# Minibinder design against ribosome hibernation promoting factor

The target is ribosome hibernation promoting factor.

Target sequence: MQITIRGHHLSITPAIEENIRDRFTQMTKHIDQVNSMQVKLSKDHQLDKRSKKGSANHIAEAIVRLPGIELFAQASADDMYNAITKLTDKLKRQLDKHRKMQLDYQPMEILAT

Starting binder sequence: SRLETYYNSAADYFPDNREIIEAAGAGSSSYEDAFRRLPPELRRRLREMALDFGVDDEEFLSALA

Predicted starting complex, target first:
């Protein structure tokens, strides 16, 4: 599984990297056709200055590359781990929808008759 | 369609604008039209995302123009 992780205005710690790899591996463990994933983490400095603790200034973005298509999402939260969780929840829903579409190519019309 | 998949991802990329994005899709005759109906700011941000992640789908990029 190829997962590229980069940061914008923040350091990617080993703990954050491990969390991303664990979450994304779990997200895709039943999907054989994932080619690669890119994850971008950032922090909104302007939002952080104006907002008190609890504002959604940690941003996580990702793209998942499948054969012939890409899926992408963004999430934000008051800490980076929560942002990553929300991001993977969004991508998991998209991946499940894509997988269901693959299952609909199986003989579903046979089951309906 | 590829444009339908990209449009659904756009709704997850702009959570504060999901209702606007879904309404534009429901009111359009095609997903190309739906993208063109999005506010220019959202189209620009999608183009920036595409450049940053290296999404080079011609139909997608054309719809964002």
């Amino acid at each position: 599984m190829q997962i590229t992780i980069r940061g914008h205005h923040l350091s990617i710690t080993p703990a954050i990297e491990e969390n991303i790899r664990d979450r994304f591996t779990q997200m895709t463990k039943h999907i054989d056709q994932v080619n690669s994933m890119q994850v971008k983490l950032s922090k909104d400095h302007q939002l952080d200055k104006r907002s008190k603790k609890g504002s959604a200034n940690h941003i996580a973005e990702a793209i998942v590359r499948l054969p012939g298509i890409e899926l992408f999402a963004q999430a934000s939260a008051d800490d980076m781990y929560n942002a990553i969780t929300k991001l993977t929840d969004k991508l998991k829903r998209q991946l499940d929808k894509h997988r269901k579409m693959q299952l609909d190519y199986q003989p579903m019309e046979i089951l309906a008759t | 369609s590829r444009l339908e998949t990209y449009y659904n991802s756009a709704a997850d990329y702009f959570p504060d604008n999901r209702e606007i994005i879904e309404a534009a899709g429901a009111g359009s005759s095609s997903y190309e039209d739906a993208f063109r109906r999005l506010p220019p700011e959202l189209r620009r941000r999608l183009r920036e995302m595409a450049l940053d992640f290296g999404v080079d789908d011609e139909e997608f990029l054309s719809a964002l123009a």

All structures and binding outcomes below are computational predictions, not measurements.

## Asn8Asp + Phe53Trp + Val55Ile

Asn8Asp + Phe53Trp + Val55Ile ranks better than the starting design, and all three changes are carried forward. In the binder's first helix, Asp8 forms a salt bridge with target Lys97, which Asn8 only grazes. Binder Glu4 also pairs with that lysine.

In helix 4, Trp53 covers the same target strand residues as Phe53: Gln38, Lys40, Glu61, Ala62 and Ile63. It keeps a backbone hydrogen bond to Arg65 but loses the one to Gln38. In the following loop, the extra carbon of Ile55 turns a marginal contact into packing against target Ile63, Glu70 and Phe72. Fuller packing and charge pairing may outweigh the loss of binder Asp52's salt bridges and Leu46's contact with target Phe72, though no single change can be credited.

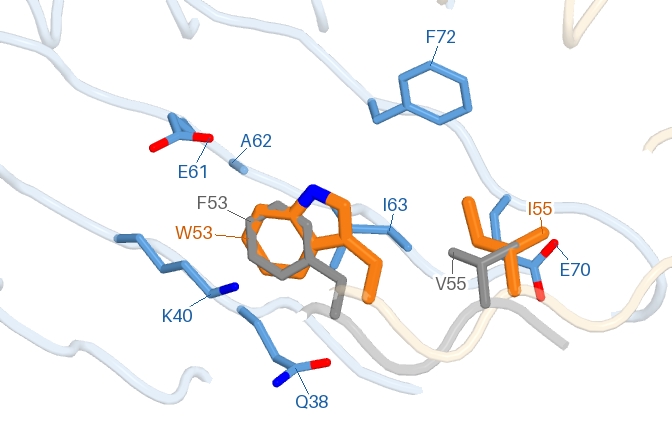
Phe53Trp and Val55Ile near target Ile63, Glu70 and Phe72, with old side chains gray, new ones orange and target residues blue. The close-ups each come from a single predicted structure, whose polar contacts are dashed; the text goes by what most predictions agree on, which may be fewer bonds.

## Thr5Ala

Thr5Ala ranks worse than the best design so far. Both side chains rest against target Ile69 from helix 1, but alanine offers less surface, which may loosen the fit. Binder Asp8 also stops packing against target Lys97.

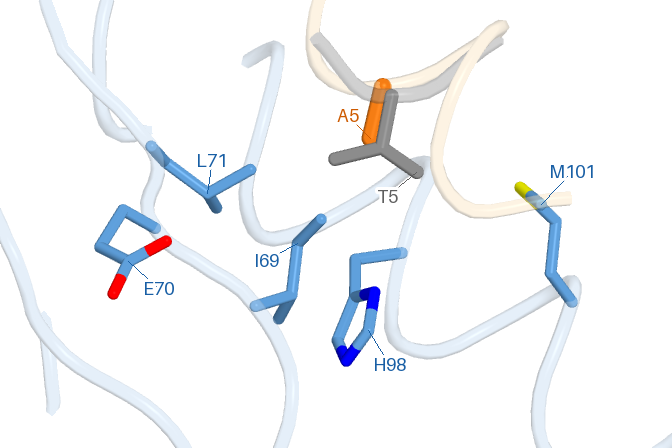
Thr5Ala with target Ile69, Glu70 and Leu71.

## Ala10Gln

With Ala10Gln, the variant ranks worse. This helix 1 position only brushes target Phe72 with either residue, so the contacts do not explain the drop.

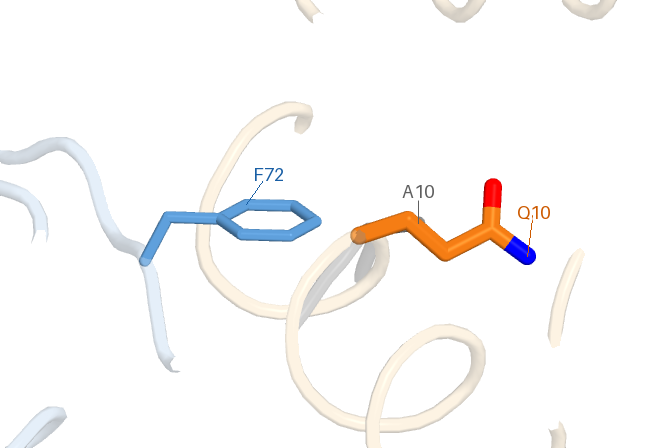
Ala10Gln beside target Phe72.

## Thr5Phe + Ser9Ile + Trp53Phe

This variant ranks far worse, and its placement on the target is uncertain. In the best design so far, binder Ser9 lies against target Phe72 and hydrogen bonds to its backbone and to Gln94. Isoleucine has no hydroxyl for those bonds, and Phe5 adds bulk next to target Ile69. Phe53 is compatible with the starting interface, so the helix 1 changes are the likelier cause.

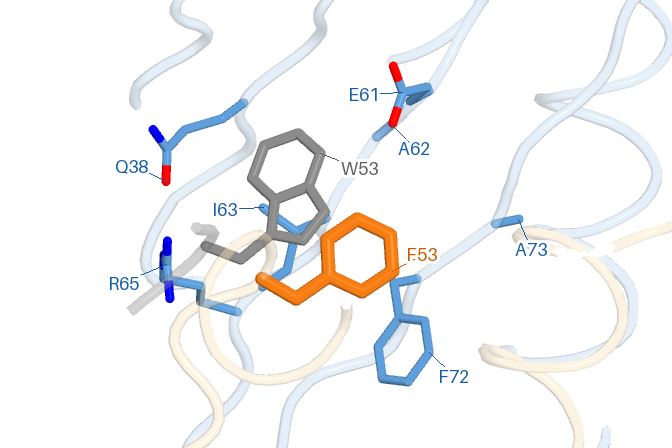
Trp53Phe near target Gln38, Glu61 and Ile63, with the variant laid onto the earlier design's pose.

## Pro15Asp + Glu19Asp + Asp56Thr

Pro15Asp + Glu19Asp + Asp56Thr ranks better and becomes the best design so far. In the loop after helix 1, Pro15 makes only slight contact with target Gln74 and Lys90, whereas Asp15 forms a salt bridge with Lys90. Binder positions 19, in helix 2, and 56, in a loop, have no steady contact with the target before or after. The new charge pair is the most plausible explanation, although it is not tested alone.

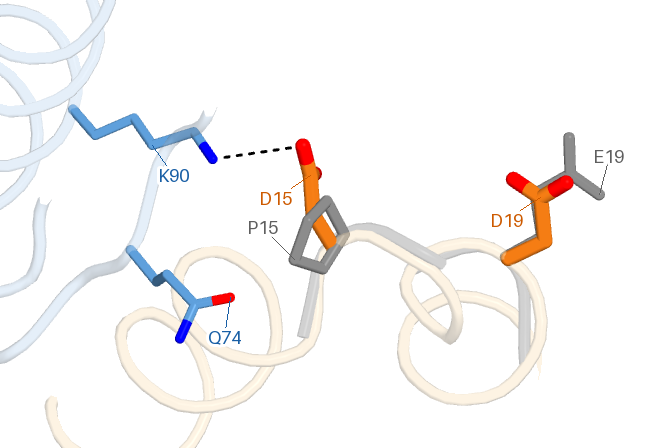
Pro15Asp and Glu19Asp, shown with target Gln74 and Lys90.

## Ser1Thr + Tyr13Asp + Ile55Val

Together these changes rank far worse, leaving no reliable model of the complex. Binder Tyr13, in helix 1, normally spreads across target Glu61, Phe72, Ala73 and Gln74 and hydrogen bonds to Glu61. Aspartate removes the ring and could bring a negative charge near that glutamate. It is the main suspect, since Ser1 scarcely reaches target Met101 and Val55 merely restores the starting residue.

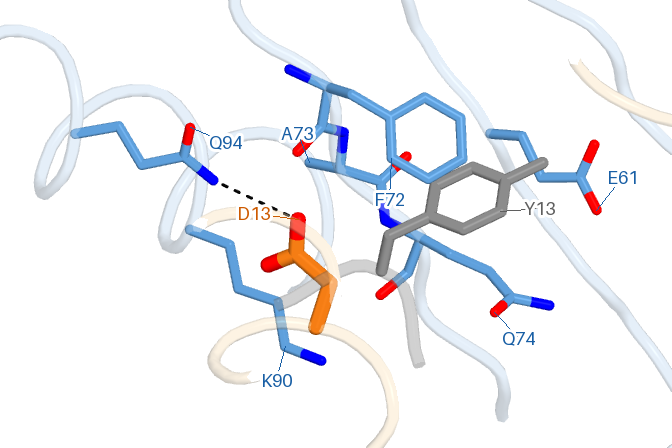
Tyr13Asp among target Glu61, Phe72, Ala73 and Gln74.

## Tyr13Phe

Tyr13Phe on its own ranks far worse, with no dependable pose. Phenylalanine keeps the ring and lacks only the hydroxyl. This suggests that the hydrogen bond to target Glu61 matters and that a purely nonpolar ring suits this partly polar site poorly.

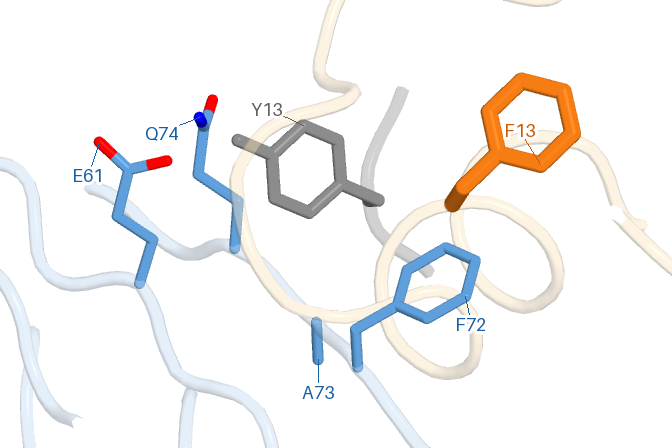
Tyr13Phe near target Glu61 and Phe72, with the variant laid onto the earlier design's pose.

## Glu4Ile + Ala10Gly + Phe60Pro

The variant carrying Glu4Ile + Ala10Gly + Phe60Pro ranks far worse and cannot be placed with confidence. Binder Glu4 packs against target Lys97 and Met101 and forms a salt bridge with the lysine, which isoleucine cannot do. Binder Ala10 and Phe60 only skim target Phe72, but glycine and proline tend to destabilize helices, so helices 1 and 5 may also suffer.

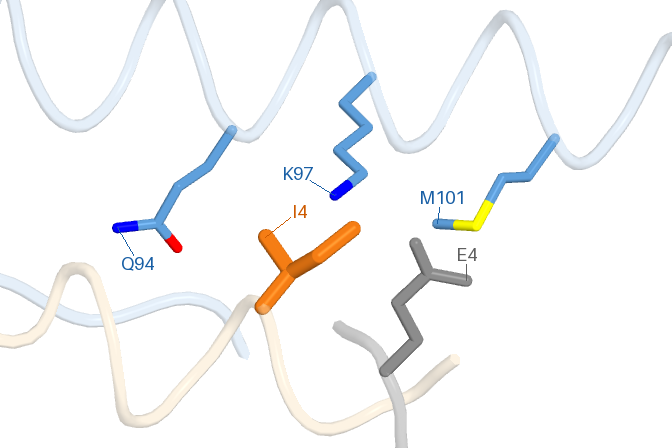
Glu4Ile near target Lys97 and Met101, with the variant laid onto the earlier design's pose.

## Tyr6Arg + Asp12Gln + Ile55Tyr

This combination ranks far worse, and the prediction settles on no trustworthy arrangement. Binder Tyr6 and Ile55 both pack against target Glu70 and Phe72, with Tyr6 also touching Ile69 and hydrogen bonding to Glu70. Arginine removes the ring at position 6, while tyrosine may crowd position 55. Binder Asp12 hydrogen bonds to target Gln94 and, through its backbone, to Gln74 and Lys90. Glutamine is longer and uncharged beside that lysine. Any of the changes could be responsible.

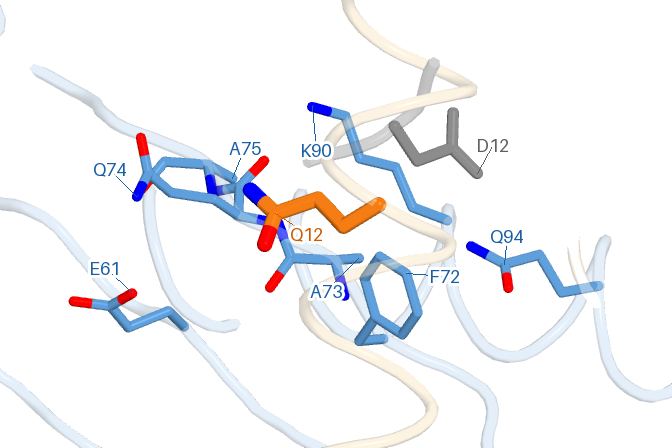
Asp12Gln near target Gln74, Lys90 and Gln94, with the variant laid onto the earlier design's pose.

## Asp12Trp + Tyr13Ser + Trp53Phe

Asp12Trp + Tyr13Ser + Trp53Phe ranks far worse. Trp12 leans on target Arg93 and Gln94 but has none of Asp12's hydrogen bonds. Ser13 bonds to the backbone of target Phe72, yet no longer reaches Glu61. Phe53 makes the same contacts as in the starting design.

Elsewhere, binder Glu4 loses its salt bridge and Tyr6 stops packing on target Ile69 and Glu70. Helix 1 appears to be seated differently, and new contacts from helix 4 do not seem to compensate.

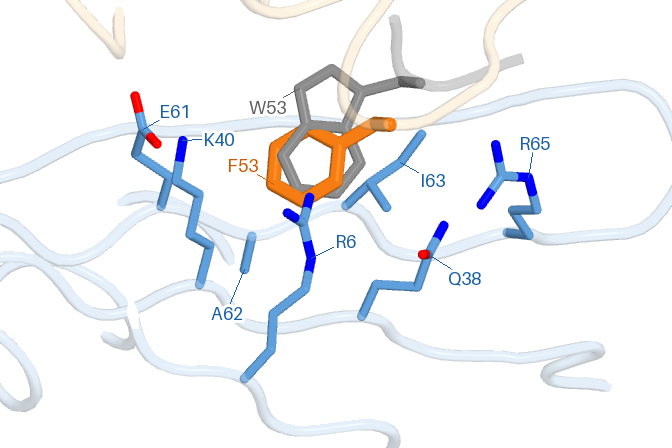
Trp53Phe against target Gln38, Lys40, Glu61 and Ile63.

## Ala10Ile + Asp12His + Asp15Glu

With these three changes, the design ranks worse. Ile10 gains packing against target Phe72, and Glu15 preserves the salt bridge to Lys90. His12 retains the backbone bonds to target Gln74 and Lys90 but gives up the hydrogen bond to Gln94, and binder Glu4 loses its pairing with Lys97. These polar losses may cost more than the added packing returns.

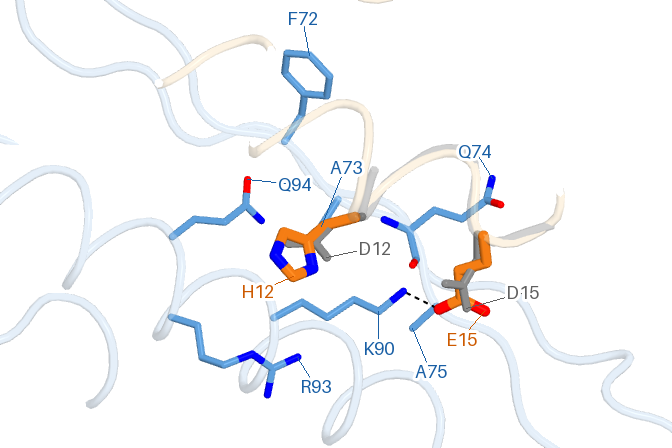
Asp12His and Asp15Glu near target Gln74, Lys90, Arg93 and Gln94.

## Arg2Glu + Glu4Gln + Ser9Ala

Arg2Glu + Glu4Gln + Ser9Ala ranks far worse, and no convincing complex emerges. Glu2 reverses the charge of a binder residue that lies against target Ile69. Gln4 cannot form a salt bridge with target Lys97, and Ala9 lacks the hydroxyl that bonds to Phe72 and Gln94. Helix 1 probably loses several anchors at once.

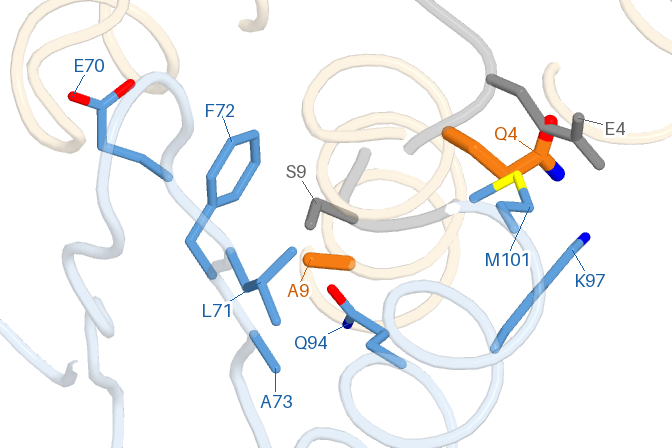
Ser9Ala and Glu4Gln near target Phe72, Gln94 and Lys97, with the variant laid onto the earlier design's pose.

## Ala65Gln

Ala65Gln ranks better and is kept in the best design so far. This is the binder's C-terminal residue, and neither side chain makes steady contact with the target. The interface offers no explanation for the gain.

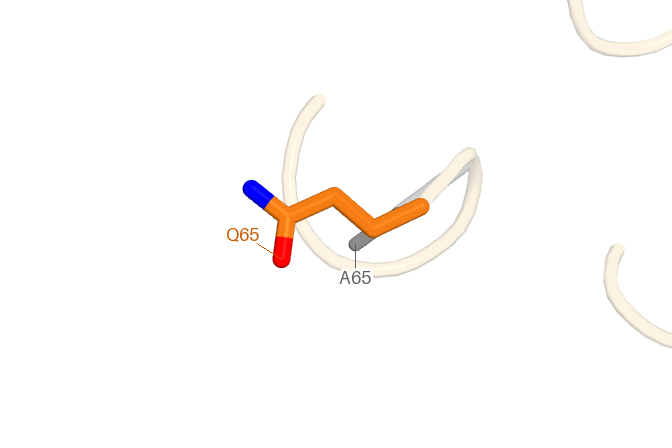
Ala65Gln, with no target residue close enough to be drawn.

## Glu4Arg + Asp8Glu + Tyr13Glu

This variant ranks worse. Arg4 still packs on target Met101 but cannot pair with Lys97. Binder Asp8 by now only grazes target Gln94 and Lys97, and Glu8 does the same. Glu13 keeps contact with target Phe72, but replaces the hydrogen bond to Glu61 with a like charge nearby.

Poorer charge matching probably contributes. The drop is smaller than with Tyr13Phe, however, so losing the tyrosine's hydrogen bond cannot fully explain that earlier result.

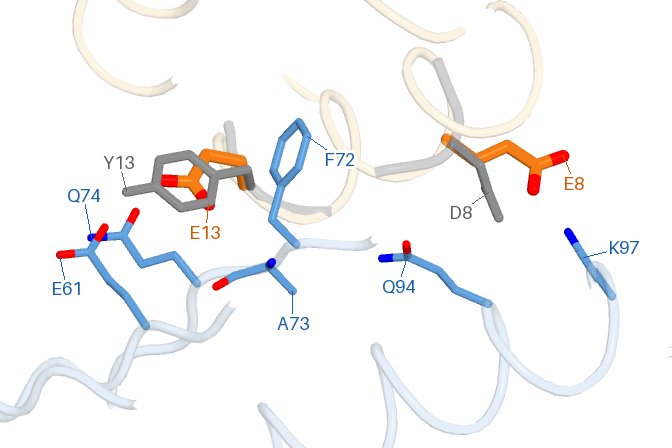
Tyr13Glu and Asp8Glu with target Glu61, Phe72, Gln94 and Lys97.

## Ser1Tyr + Glu4Ile + Asp12Glu

Ser1Tyr + Glu4Ile + Asp12Glu ranks far worse, and the binder adopts a different pose. Position 1 moves from the vicinity of target Met101 and Tyr105 to Arg65 and Glu70. Ile4 leaves target Lys97 and Met101 for Ile69 and Leu71, forming a backbone bond with Glu70. Glu12 pairs with target Lys97, in place of Asp12's salt bridge to Arg93 and its hydrogen bonds. The nonpolar additions may favor this shift, but the changes cannot be separated.

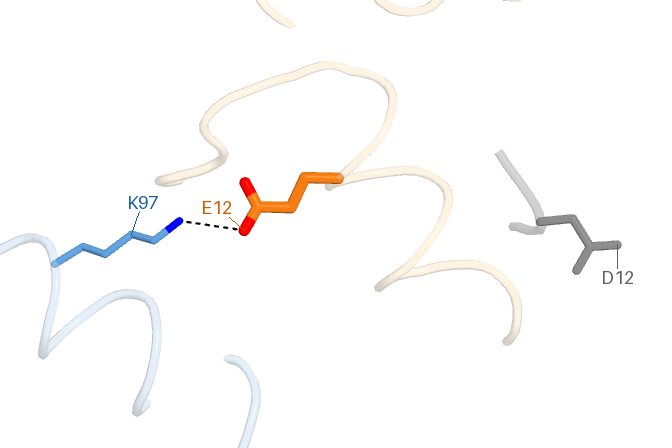
Asp12Glu with target Lys97, with the old binder laid onto the new pose.

## Asp15Trp

Asp15Trp alone ranks far worse and leaves the binder's position in doubt. It removes the salt bridge to target Lys90 and puts a large ring in the loop. The starting design has a confident enough pose to show contacts with proline here, so tryptophan's bulk probably matters as well as the lost charge.

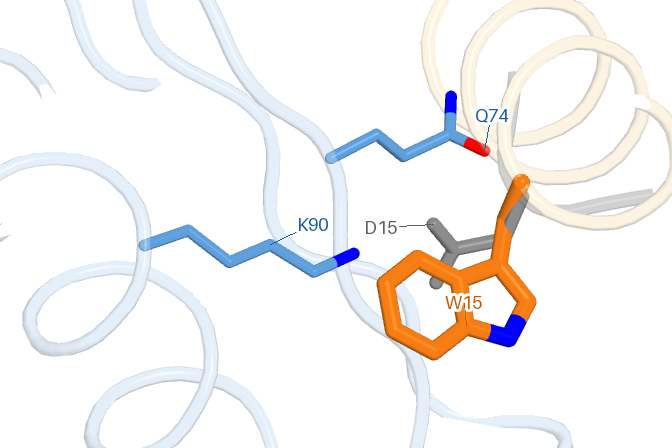
Asp15Trp near target Gln74 and Lys90, with the variant laid onto the earlier design's pose.

## Glu4Leu + Ser9Phe + Phe60Leu

These changes rank far worse than the best design so far. Leu4 loses steady contact with target Lys97 and Met101, and Leu60 loses the faint contact with Phe72. Phe9 packs against target Leu71, Phe72 and Gln94 but lacks serine's hydrogen bonds.

Binder Asp12 also loses its packing on target Ala73 and its backbone bond with Gln74, and Tyr13 stops packing on Glu61. The large ring may wedge helix 1 away from the strand. A regained salt bridge between binder Asp52 and target Lys40 does not offset this.

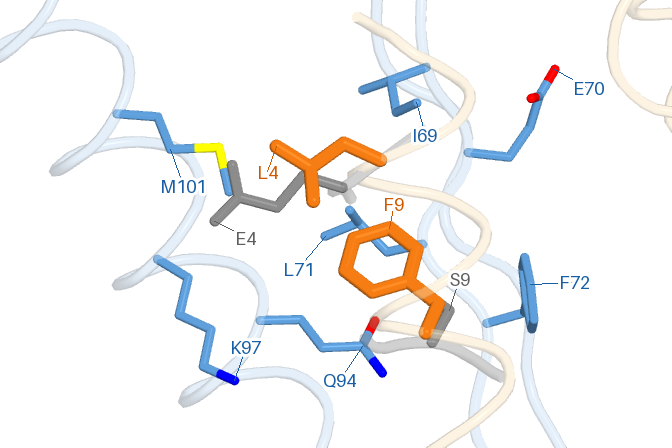
Ser9Phe and Glu4Leu near target Leu71, Phe72, Gln94 and Lys97.

## The best design

The best design overall carries Asn8Asp + Pro15Asp + Glu19Asp + Phe53Trp + Val55Ile + Asp56Thr + Ala65Gln. It ranks far better than the starting design, and its predicted interface is confident.

Final binder sequence: SRLETYYDSAADYFDDNRDIIEAAGAGSSSYEDAFRRLPPELRRRLREMALDWGITDEEFLSALQ

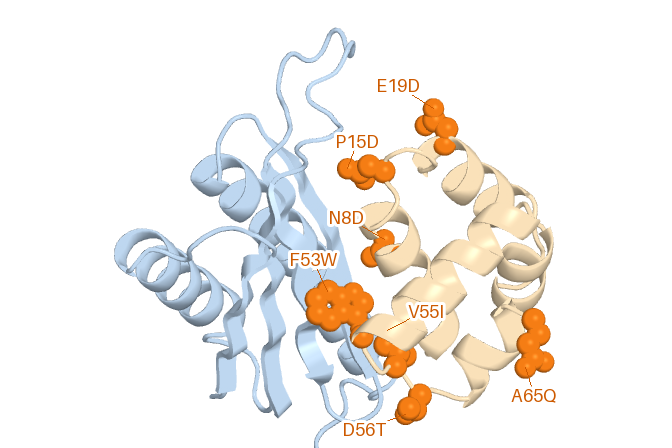
The whole final complex, with the target pale blue, the binder pale orange and side chains that differ from the start as orange spheres.

## What the target wants from a binder

The predictions favor a binder helix that links the target's Ile69 to Gln74 strand with its neighboring helix. On the binder, this means Tyr13 bonding to target Glu61, a small hydroxyl-bearing Ser9 between Phe72 and Gln94, and Asp12 reaching Gln74, Lys90, Arg93 and Gln94. Binder Arg2, Thr5 and Tyr6 cover target Ile69. Single changes support Thr5, Ala10, Tyr13 and Asp15, while the evidence for the other interface positions comes from contacts and combined changes.

Acidic side chains are favored along the target's basic helix, with binder Glu4 facing Lys97, Asp12 facing Arg93 and Asp15 facing Lys90. On the strands, the favored design uses nonpolar packing: binder Trp53 lies across target Gln38, Lys40 and Glu61 to Ile63, while Met49 and Ile55 meet Phe72.

The predictions argue against replacing Tyr13, even with phenylalanine, shrinking Thr5, or putting glutamine at position 10 or tryptophan at 15. Every variant that alters binder Glu4, Ser9 or Asp12 also ranks worse, so trading their polar contacts for hydrophobic bulk is not expected to improve binding.